Designing a minibinder for a putative thioesterase from Chloroflexota

The target is a Chloroflexota protein containing a putative thioesterase domain. Its binding site spans a helix, several strands and nearby loops, where many charged side chains, especially arginines, surround small nonpolar patches.

Target sequence: MHDYTEAAAALQVTFDHEIPITGHIGIRVESYDGKRLVLSAPLKPNINHKATAFAGSLNSLVTLAGWGLIWLLLREWNISATTVIQDSACNYRRPVTRDFTATCVKPDEAELAYFARMLREKGRARLELQAEMRENDLVAVSFSGRYVVHVHQA

The starting binder has 67 residues and two helices: NKEKIKEIIAELRKVRKSLKSILPGLFEADPAVSDISDEADKDVLEAIDLVQAAVRAVDSAIIDLSN

In silico complex, binder last:
């Protein structure tokens, strides 16, 4: 039986200490079950003049959902590395009108095995991740990001 | 027509599955190719990118039909 509470708490500490803008947006690790990462943020500090969520805050949350999932994978595998996003696409399909969440799910086993192999054998790997936000059971934001990971020397 | 839309989405999901089934072969090829030729590795990485882009386009179509 795996308990992911400690991993989720560790990611929250990382956001708090290493990515200070997350505190201004109000980004919290909502849950992680070993496959699915959910981040949350409140509407109020992220509101635009139209009383909906500011697109920059939405983009930040989906970007960090992917970044955070990779952080959790690296932690699970005990790999010290730097992760940066290389490119991404974000589609703002519907207004976000309430407190919001972004969900990122681990890719399938073949892609994870490839990613892990490149990290271990080449010290560098890339991974494409998808994240989304739903409101009223509709996709309000869809996101894809290509992340590049460089393993550190000890 | 909701029934027709559901049938179209089901077909798009089959296409998505077919596209994703191509990726493992490319994932296996990439590390071997990268040991031989940087130019060939760039070509394999581009092939991976194009397949993933096709998957994203299919996903986007499914979302548009579902929203």
């Amino acid at each position: 039986m795996h308990d992911y509470t400690e991993a989720a708490a560790a990611l929250q500490v990382t956001f708090d200490h290493e990515i200070p803008i997350t505190g201004h947006i109000g980004i919290r690790v909502e849950s992680y079950d070993g496959k699915r990462l959910v981040l949350s943020a409140p509407l109020k500090p992220n509101i635009n003049h139209k009383a909906t969520a500011f697109a920059g805050s939405l983009n930040s949350l989906v970007t960090l959902a992917g970044w955070g999932l990779i952080w959790l994978l690296l932690r699970e595998w005990n790999i010290s590395a730097t992760t940066v996003i290389q490119d991404s696409a974000c589609n703002y399909r519907r207004p976000v009108t309430r407190d919001f969440t972004a969900t990122c799910v681990k890719p399938d086993e073949a892609e994870l095995a490839y990613f892990a192999r490149m990290l271990r054998e080449k010290g560098r790997a890339r991974l494409e991740l998808q994240a989304e936000m739903r409101e009223n059971d509709l996709v309000a934001v869809s996101f894809s990001g290509r992340y590049v990971v460089h393993v550190h020397q000890a | 027509n909701k029934e027709k839309i559901k049938e179209i989405i089901a077909e798009l999901r089959k296409v998505r599955k077919s596209l994703k089934s191509i990726l493992p072969g490319l994932f296996e090829a990439d590390p071997a190719v990268s040991d031989i030729s940087d130019e060939a590795d760039k070509d394999v990485l581009e092939a991976i990118d194009l397949v993933q882009a096709a998957v994203r386009a299919v996903d986007s179509a499914i979302i548009d039909l579902s929203n």

Every structure and binding outcome here is a computed prediction, and none comes from an experiment. Each round makes substitutions in the baseline, meaning the best binder so far, and is compared with it.

Round 1. If I change Glu28 to Lys and Ile48 to Glu, does binding go down? Prediction: Yes, it drops sharply. In the baseline, Glu28 on the first helix forms a salt bridge with target Arg117, while Ile48 on the second grazes target Tyr114 and Arg126. The variant cannot be placed reliably on the target. Lysine may repel the arginine, and glutamate may sit poorly beside the aromatic ring, but their effects cannot be separated.

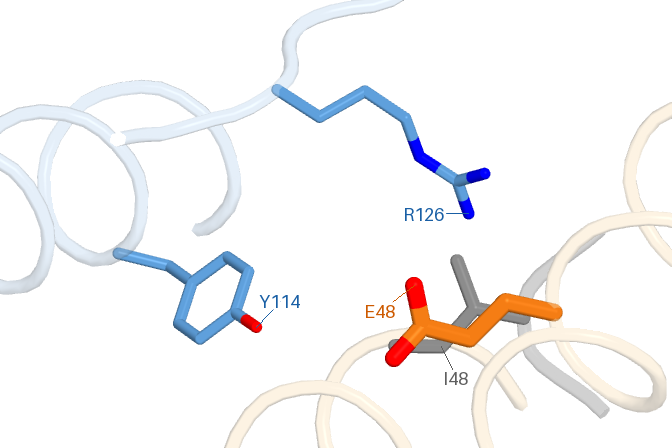
Ile48 to Glu near target Tyr114 and Arg126, with the old side chain gray, the new one orange and target residues blue. Only one of the repeated predictions is pictured each time, with dashes for its possible hydrogen bonds; the text follows the consensus of the predictions, so the two can differ.

Round 2. What is the verdict on Leu45 to Ala with Ile48 to Val? Prediction: Strongly detrimental. Leu45, on the second helix, rests against target Arg126 and hydrogen bonds to it through the backbone. Both substitutions shorten neighboring nonpolar side chains, which may remove support from the middle of the interface, though no dependable bound structure emerges to show this.

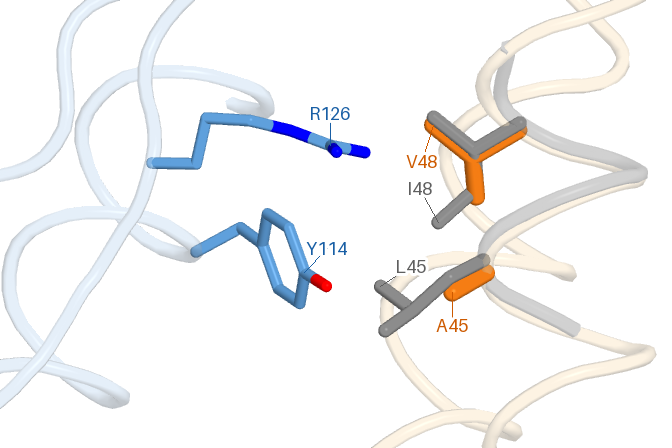
Leu45 to Ala and Ile48 to Val, with target Tyr114 and Arg126.

Round 3. Can a variant with Arg56 to Met and Ser60 to Gln out-bind the baseline? Prediction: No, it falls far short. On the second helix, Arg56 forms a salt bridge with target Glu128 and lies against Gln130 and Ser144, while Ser60 hydrogen bonds to target Arg93. Methionine has no charge and glutamine needs more room than serine, so either could be responsible. The variant's placement is uncertain.

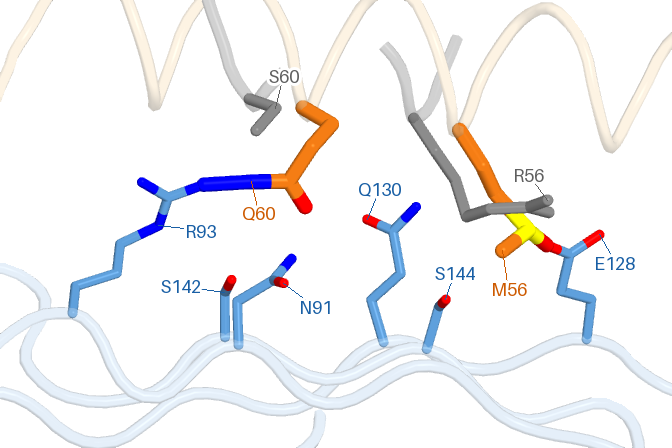
Arg56 to Met and Ser60 to Gln, with target Arg93, Glu128, Gln130 and Ser144.

Round 4. Is Leu45 to Ser neutral as far as binding goes? Prediction: No, it is detrimental. Leucine's packing and backbone hydrogen bond with target Arg126 give way to a faint touch. Arginine has a nonpolar stem beneath its charged tip, and serine is probably too small and polar to cover it.

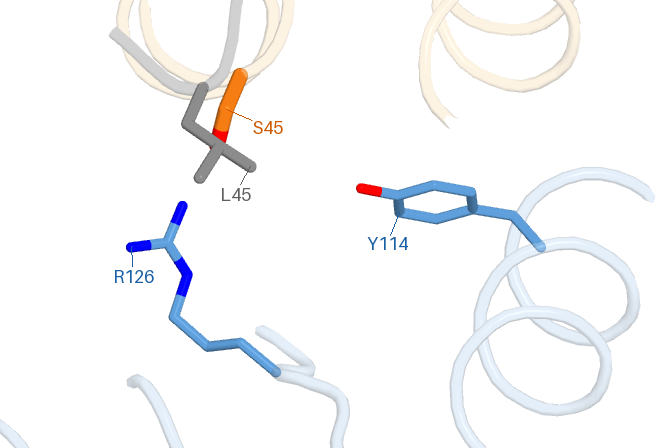
Leu45 to Ser beside target Tyr114 and Arg126.

Round 5. Might you tell me whether Lys20 to Gln with Asp30 to Asn makes a weaker binder? Prediction: Yes, a weaker one. On the first helix, position 20 loses its salt bridge with target Asp108, while Asn30 retains the hydrogen bond and packing with target Tyr114. Binder Pro31 gains contact with that tyrosine, but Leu45 loses its backbone bond to target Arg126, and Arg56 leaves target Ser144. Losing either charge could explain the decline.

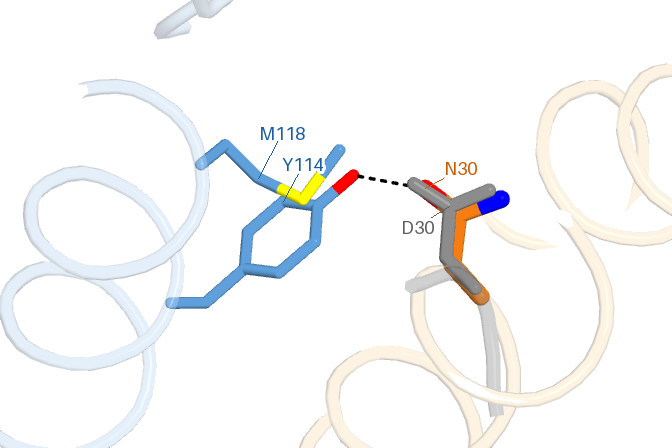
Asp30 to Asn beside target Tyr114 and Met118.

Round 6. If I change Asn67 to Trp, does binding go down? Prediction: Yes, it drops. Asn67, the binder's last residue, lies against target Leu138 and hydrogen bonds to the backbone of Val139. Tryptophan only brushes target Arg94 and Leu138. Its large ring apparently cannot replace a small amide that pairs with the strand's backbone.

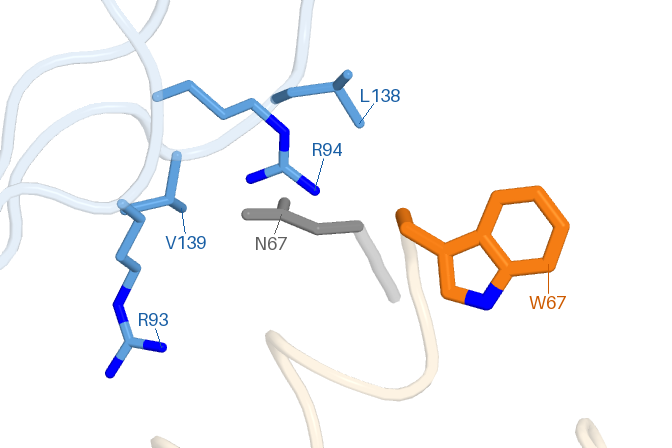
Asn67 to Trp among target Arg93, Arg94, Leu138 and Val139.

Round 7. What is the verdict on Arg56 to Met alone? Prediction: Detrimental. Methionine still lies against target Glu128 and Ser144, but loses the salt bridge and the contact with Gln130, suggesting that a long side chain alone is insufficient. The decline is milder than in round 3, so Gln60 probably added harm in that pairing.

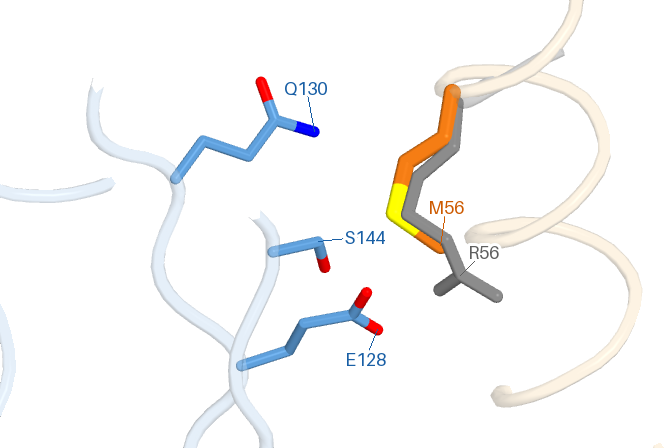
Arg56 to Met beside target Glu128, Gln130 and Ser144.

Round 8. Can the Gln52 to His variant out-bind the baseline? Prediction: Yes, it can, and it replaces the starting design as the baseline. On the second helix, histidine keeps glutamine's hydrogen bond to target Glu111 and its packing against Glu128. Binder Ile48 now settles against target Tyr114, while Pro24 and Arg56 lose contact with target Ala110 and Ser144, respectively. The stiffer ring may hold its hydrogen bond donor more steadily between the two glutamates, although the contacts alone do not explain the gain.

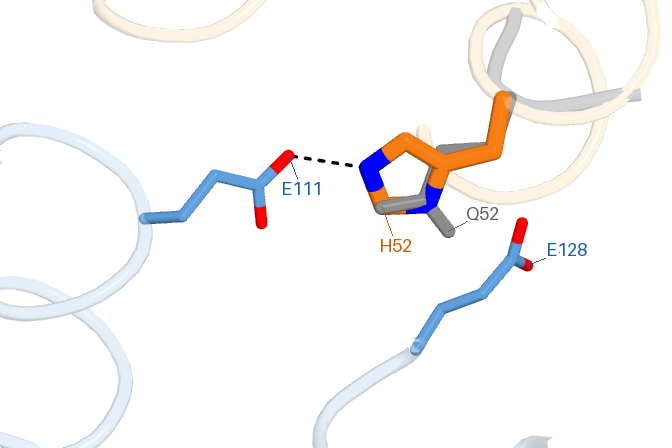
Gln52 to His beside target Glu111 and Glu128.

Round 9. Is Leu23 to Asn with Pro31 to Ile a neutral change for binding? Prediction: No, it is beneficial, and both substitutions join His52 in the baseline. On the first helix, Leu23 hardly reaches target Glu111, whereas asparagine hydrogen bonds to it. Pro31 lies against target Arg117 and Met118, whereas isoleucine lies against Tyr114 and Arg117. Binder Arg56 loses contact with target Gln130. An amide suits a carboxylate neighbor, and replacing proline may steady the helix while covering the tyrosine, but neither substitution can take sole credit.

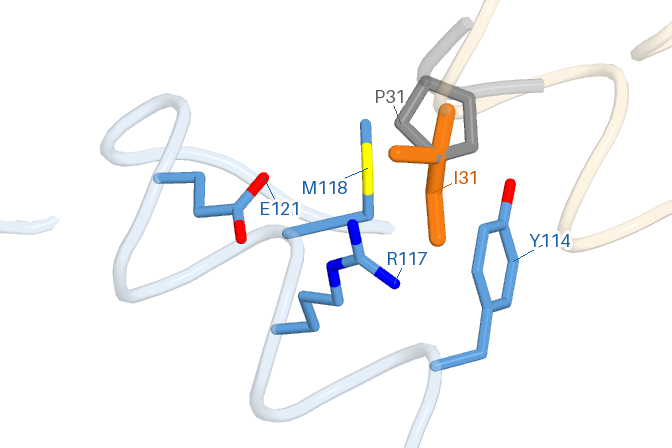
Pro31 to Ile among target Tyr114, Arg117, Met118 and Glu121.

Round 10. Could you tell me whether Ile63 to Ala weakens the binder? Prediction: Yes, greatly. Late in the second helix, Ile63 fits against target Arg93 and Val139, while alanine scarcely reaches the arginine. Binder Asn67 also loses its hold on target Leu138 and Val139, although Arg56 regains target Gln130. Nonpolar bulk at position 63 seems to anchor this whole end of the binder.

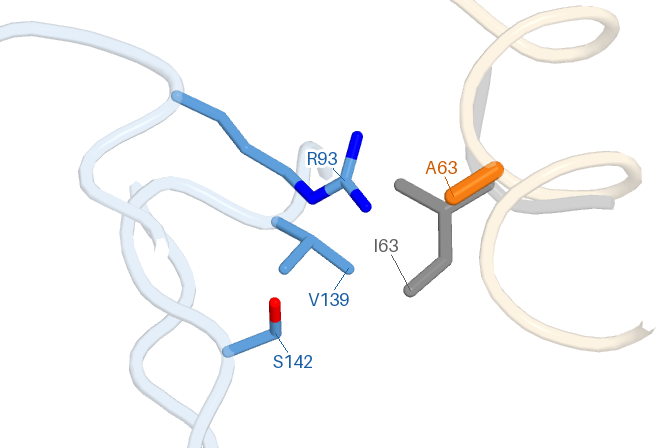
Ile63 to Ala beside target Arg93, Val139 and Ser142.

Round 11. If I change Lys20 to His and Ile31 to Val, does binding go down? Prediction: Yes, it drops. Histidine, shorter than lysine and mostly uncharged, loses the salt bridge with target Asp108. Valine keeps the contacts with target Tyr114 and Arg117. Binder Asn23 loses its bond to target Glu111, while Arg56 regains target Gln130. As in round 5, the missing bridge is a plausible cause, but neither round isolates it.

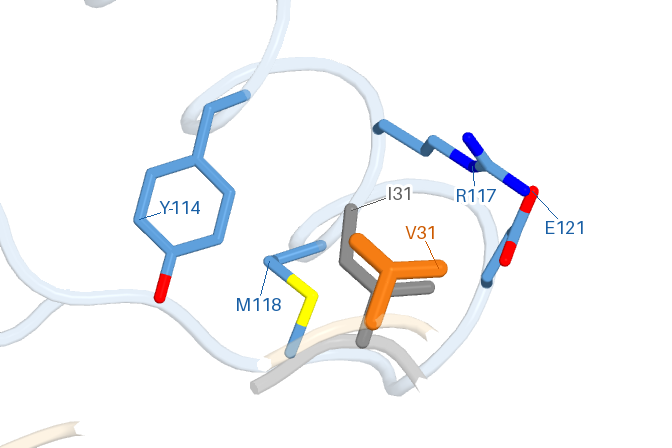
Ile31 to Val among target Tyr114, Arg117, Met118 and Glu121.

Round 12. What is the verdict on Asp41 to Glu with Asn67 to Gln? Prediction: Neutral, so neither is kept. Asp41, on the second helix, has no lasting target contact, while the longer glutamate forms a salt bridge with target Arg124. Gln67 preserves asparagine's contacts, adding packing against target Val139 and a backbone hydrogen bond to Arg94. These extra contacts bring no clear predicted gain, perhaps because longer side chains cost more to hold still.

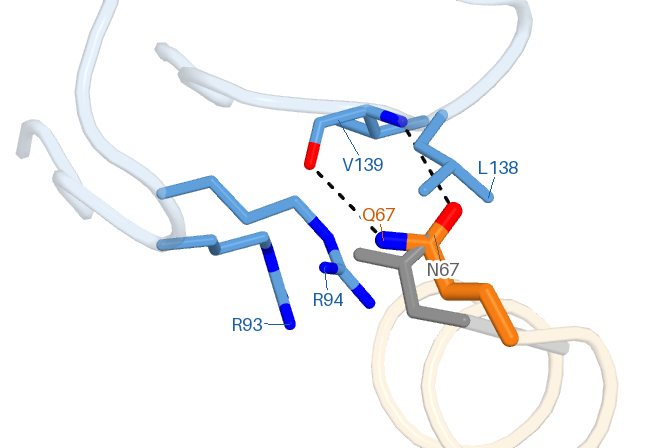
Asn67 to Gln among target Arg93, Arg94, Leu138 and Val139.

Round 13. Can the Ile63 to Val variant out-bind the baseline? Prediction: No, it roughly ties, and isoleucine stays. Valine preserves the packing against target Arg93 and Val139. Set beside alanine in round 10, this suggests that a branched nonpolar side chain matters, while isoleucine's extra carbon is dispensable.

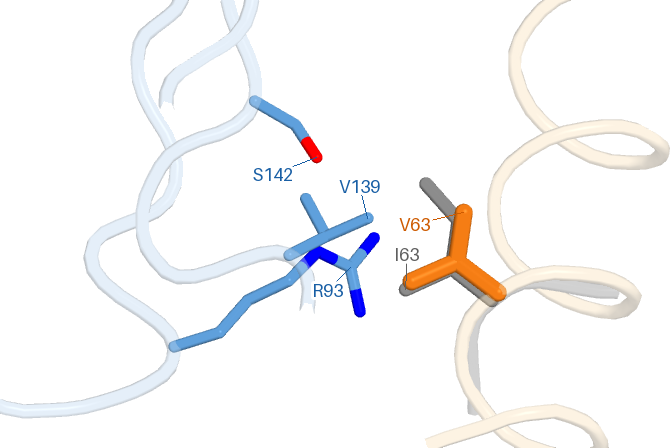
Ile63 to Val beside target Arg93, Val139 and Ser142.

Round 14. Is Asp41 to Glu with Ser60 to Asp neutral for binding? Prediction: Yes, about neutral, and the baseline stands. Glu41 again pairs with target Arg124, and Asp60 turns serine's hydrogen bond with target Arg93 into a salt bridge. The new attractions may only repay the cost of drawing charged groups away from water.

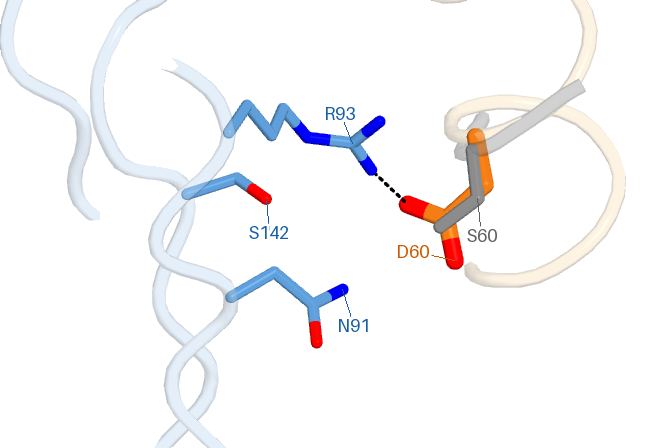
Ser60 to Asp beside target Asn91, Arg93 and Ser142.

Round 15. Might you tell me whether Val15 to Ile with Asp41 to Glu makes a weaker binder? Prediction: Not weaker, just about equivalent, and neither is kept. Position 15, on the first helix, makes no lasting target contact with either side chain. Glu41 this time only skims target Met118, suggesting that its bridge to target Arg124 is easily given up.

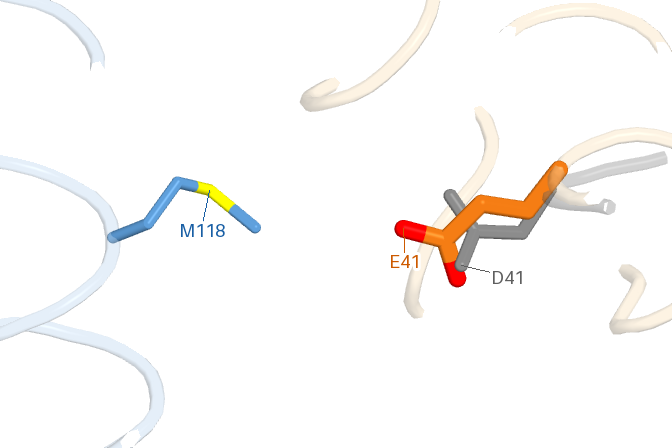
Asp41 to Glu near target Met118.

Round 16. If I change Asp30 to Met and Arg56 to Lys, does binding go down? Prediction: Yes, it drops steeply. The baseline uses these positions for a hydrogen bond to target Tyr114 and a salt bridge with Glu128. Methionine lacks aspartate's charge and accepts hydrogen bonds poorly, while lysine stays positive but lacks arginine's broad, flat tip. Either could matter, and there is no trustworthy model of the complex to inspect.

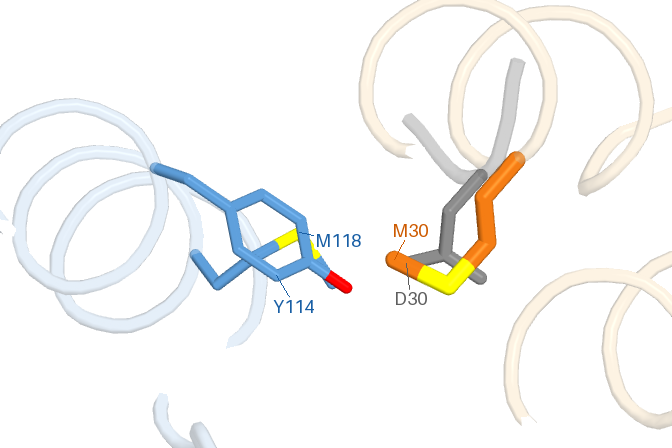
Asp30 to Met near target Tyr114 and Met118, with the variant laid onto the baseline's pose.

Round 17. What is the verdict on Asp30 to Ser? Prediction: Detrimental. Serine keeps both the hydrogen bond and the packing with target Tyr114, so the contacts do not explain the loss. Serine, asparagine and methionine all remove a negative charge here, and each appears in a variant predicted to be weaker. That charge may suit the positively charged target surface nearby.

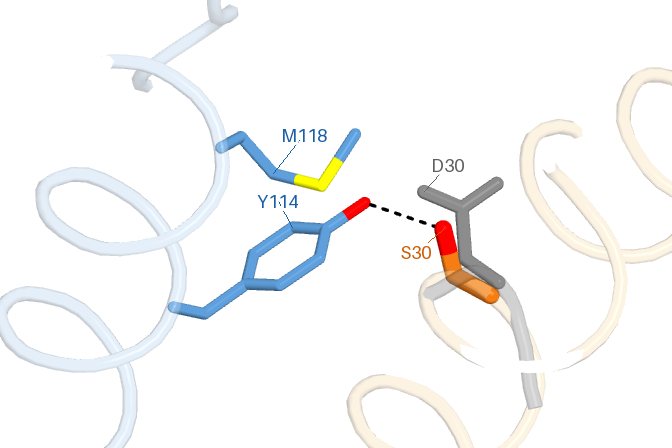
Asp30 to Ser beside target Tyr114 and Met118.

The best design overall comes from round 9 and carries Leu23 to Asn, Pro31 to Ile and Gln52 to His. It is predicted to bind far better than the starting design, and its interface is modelled with confidence.

Final sequence: NKEKIKEIIAELRKVRKSLKSINPGLFEADIAVSDISDEADKDVLEAIDLVHAAVRAVDSAIIDLSN

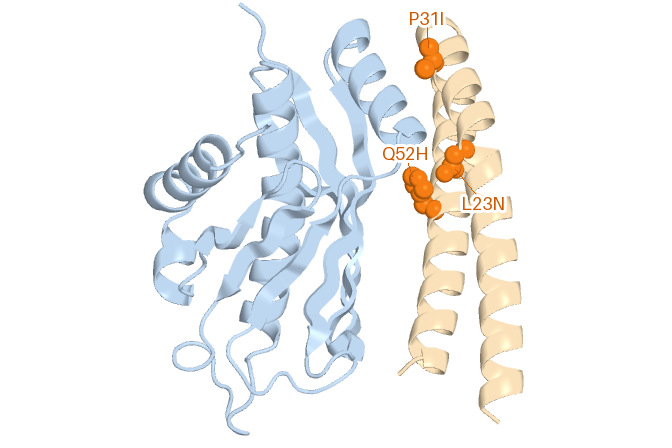
The whole final complex, with the target pale blue, the binder pale orange and side chains that differ from the start as orange spheres.

What does this target want from a binder? On the first helix, the predictions favor Asn23 and Ile31 together, offering a hydrogen bond to target Glu111 and nonpolar cover for Tyr114 and Arg117. They also favor an acidic Asp30 beside target Tyr114. Lys20 and Glu28 appear worth keeping opposite target Asp108 and Arg117, though neither is changed alone.

Along the second helix and tail, the predictions favor leucine at 45 against target Arg126, histidine at 52 by target Glu111, and arginine at 56 for target Glu128. Position 60 accommodates serine or aspartate, position 63 suits isoleucine or valine, and position 67 suits an amide that reaches the backbone of target Val139. Binder Phe27 supplies further modelled packing, and Asp35, Asp49 and Asp64 supply salt bridges, but their importance is untested.

The predictions argue against removing or reversing charges in established salt bridges, cutting nonpolar anchors down to alanine or serine, and placing tryptophan at the binder's end. Extra salt bridges from positions 41 and 60 bring no clear predicted benefit in the combinations tried.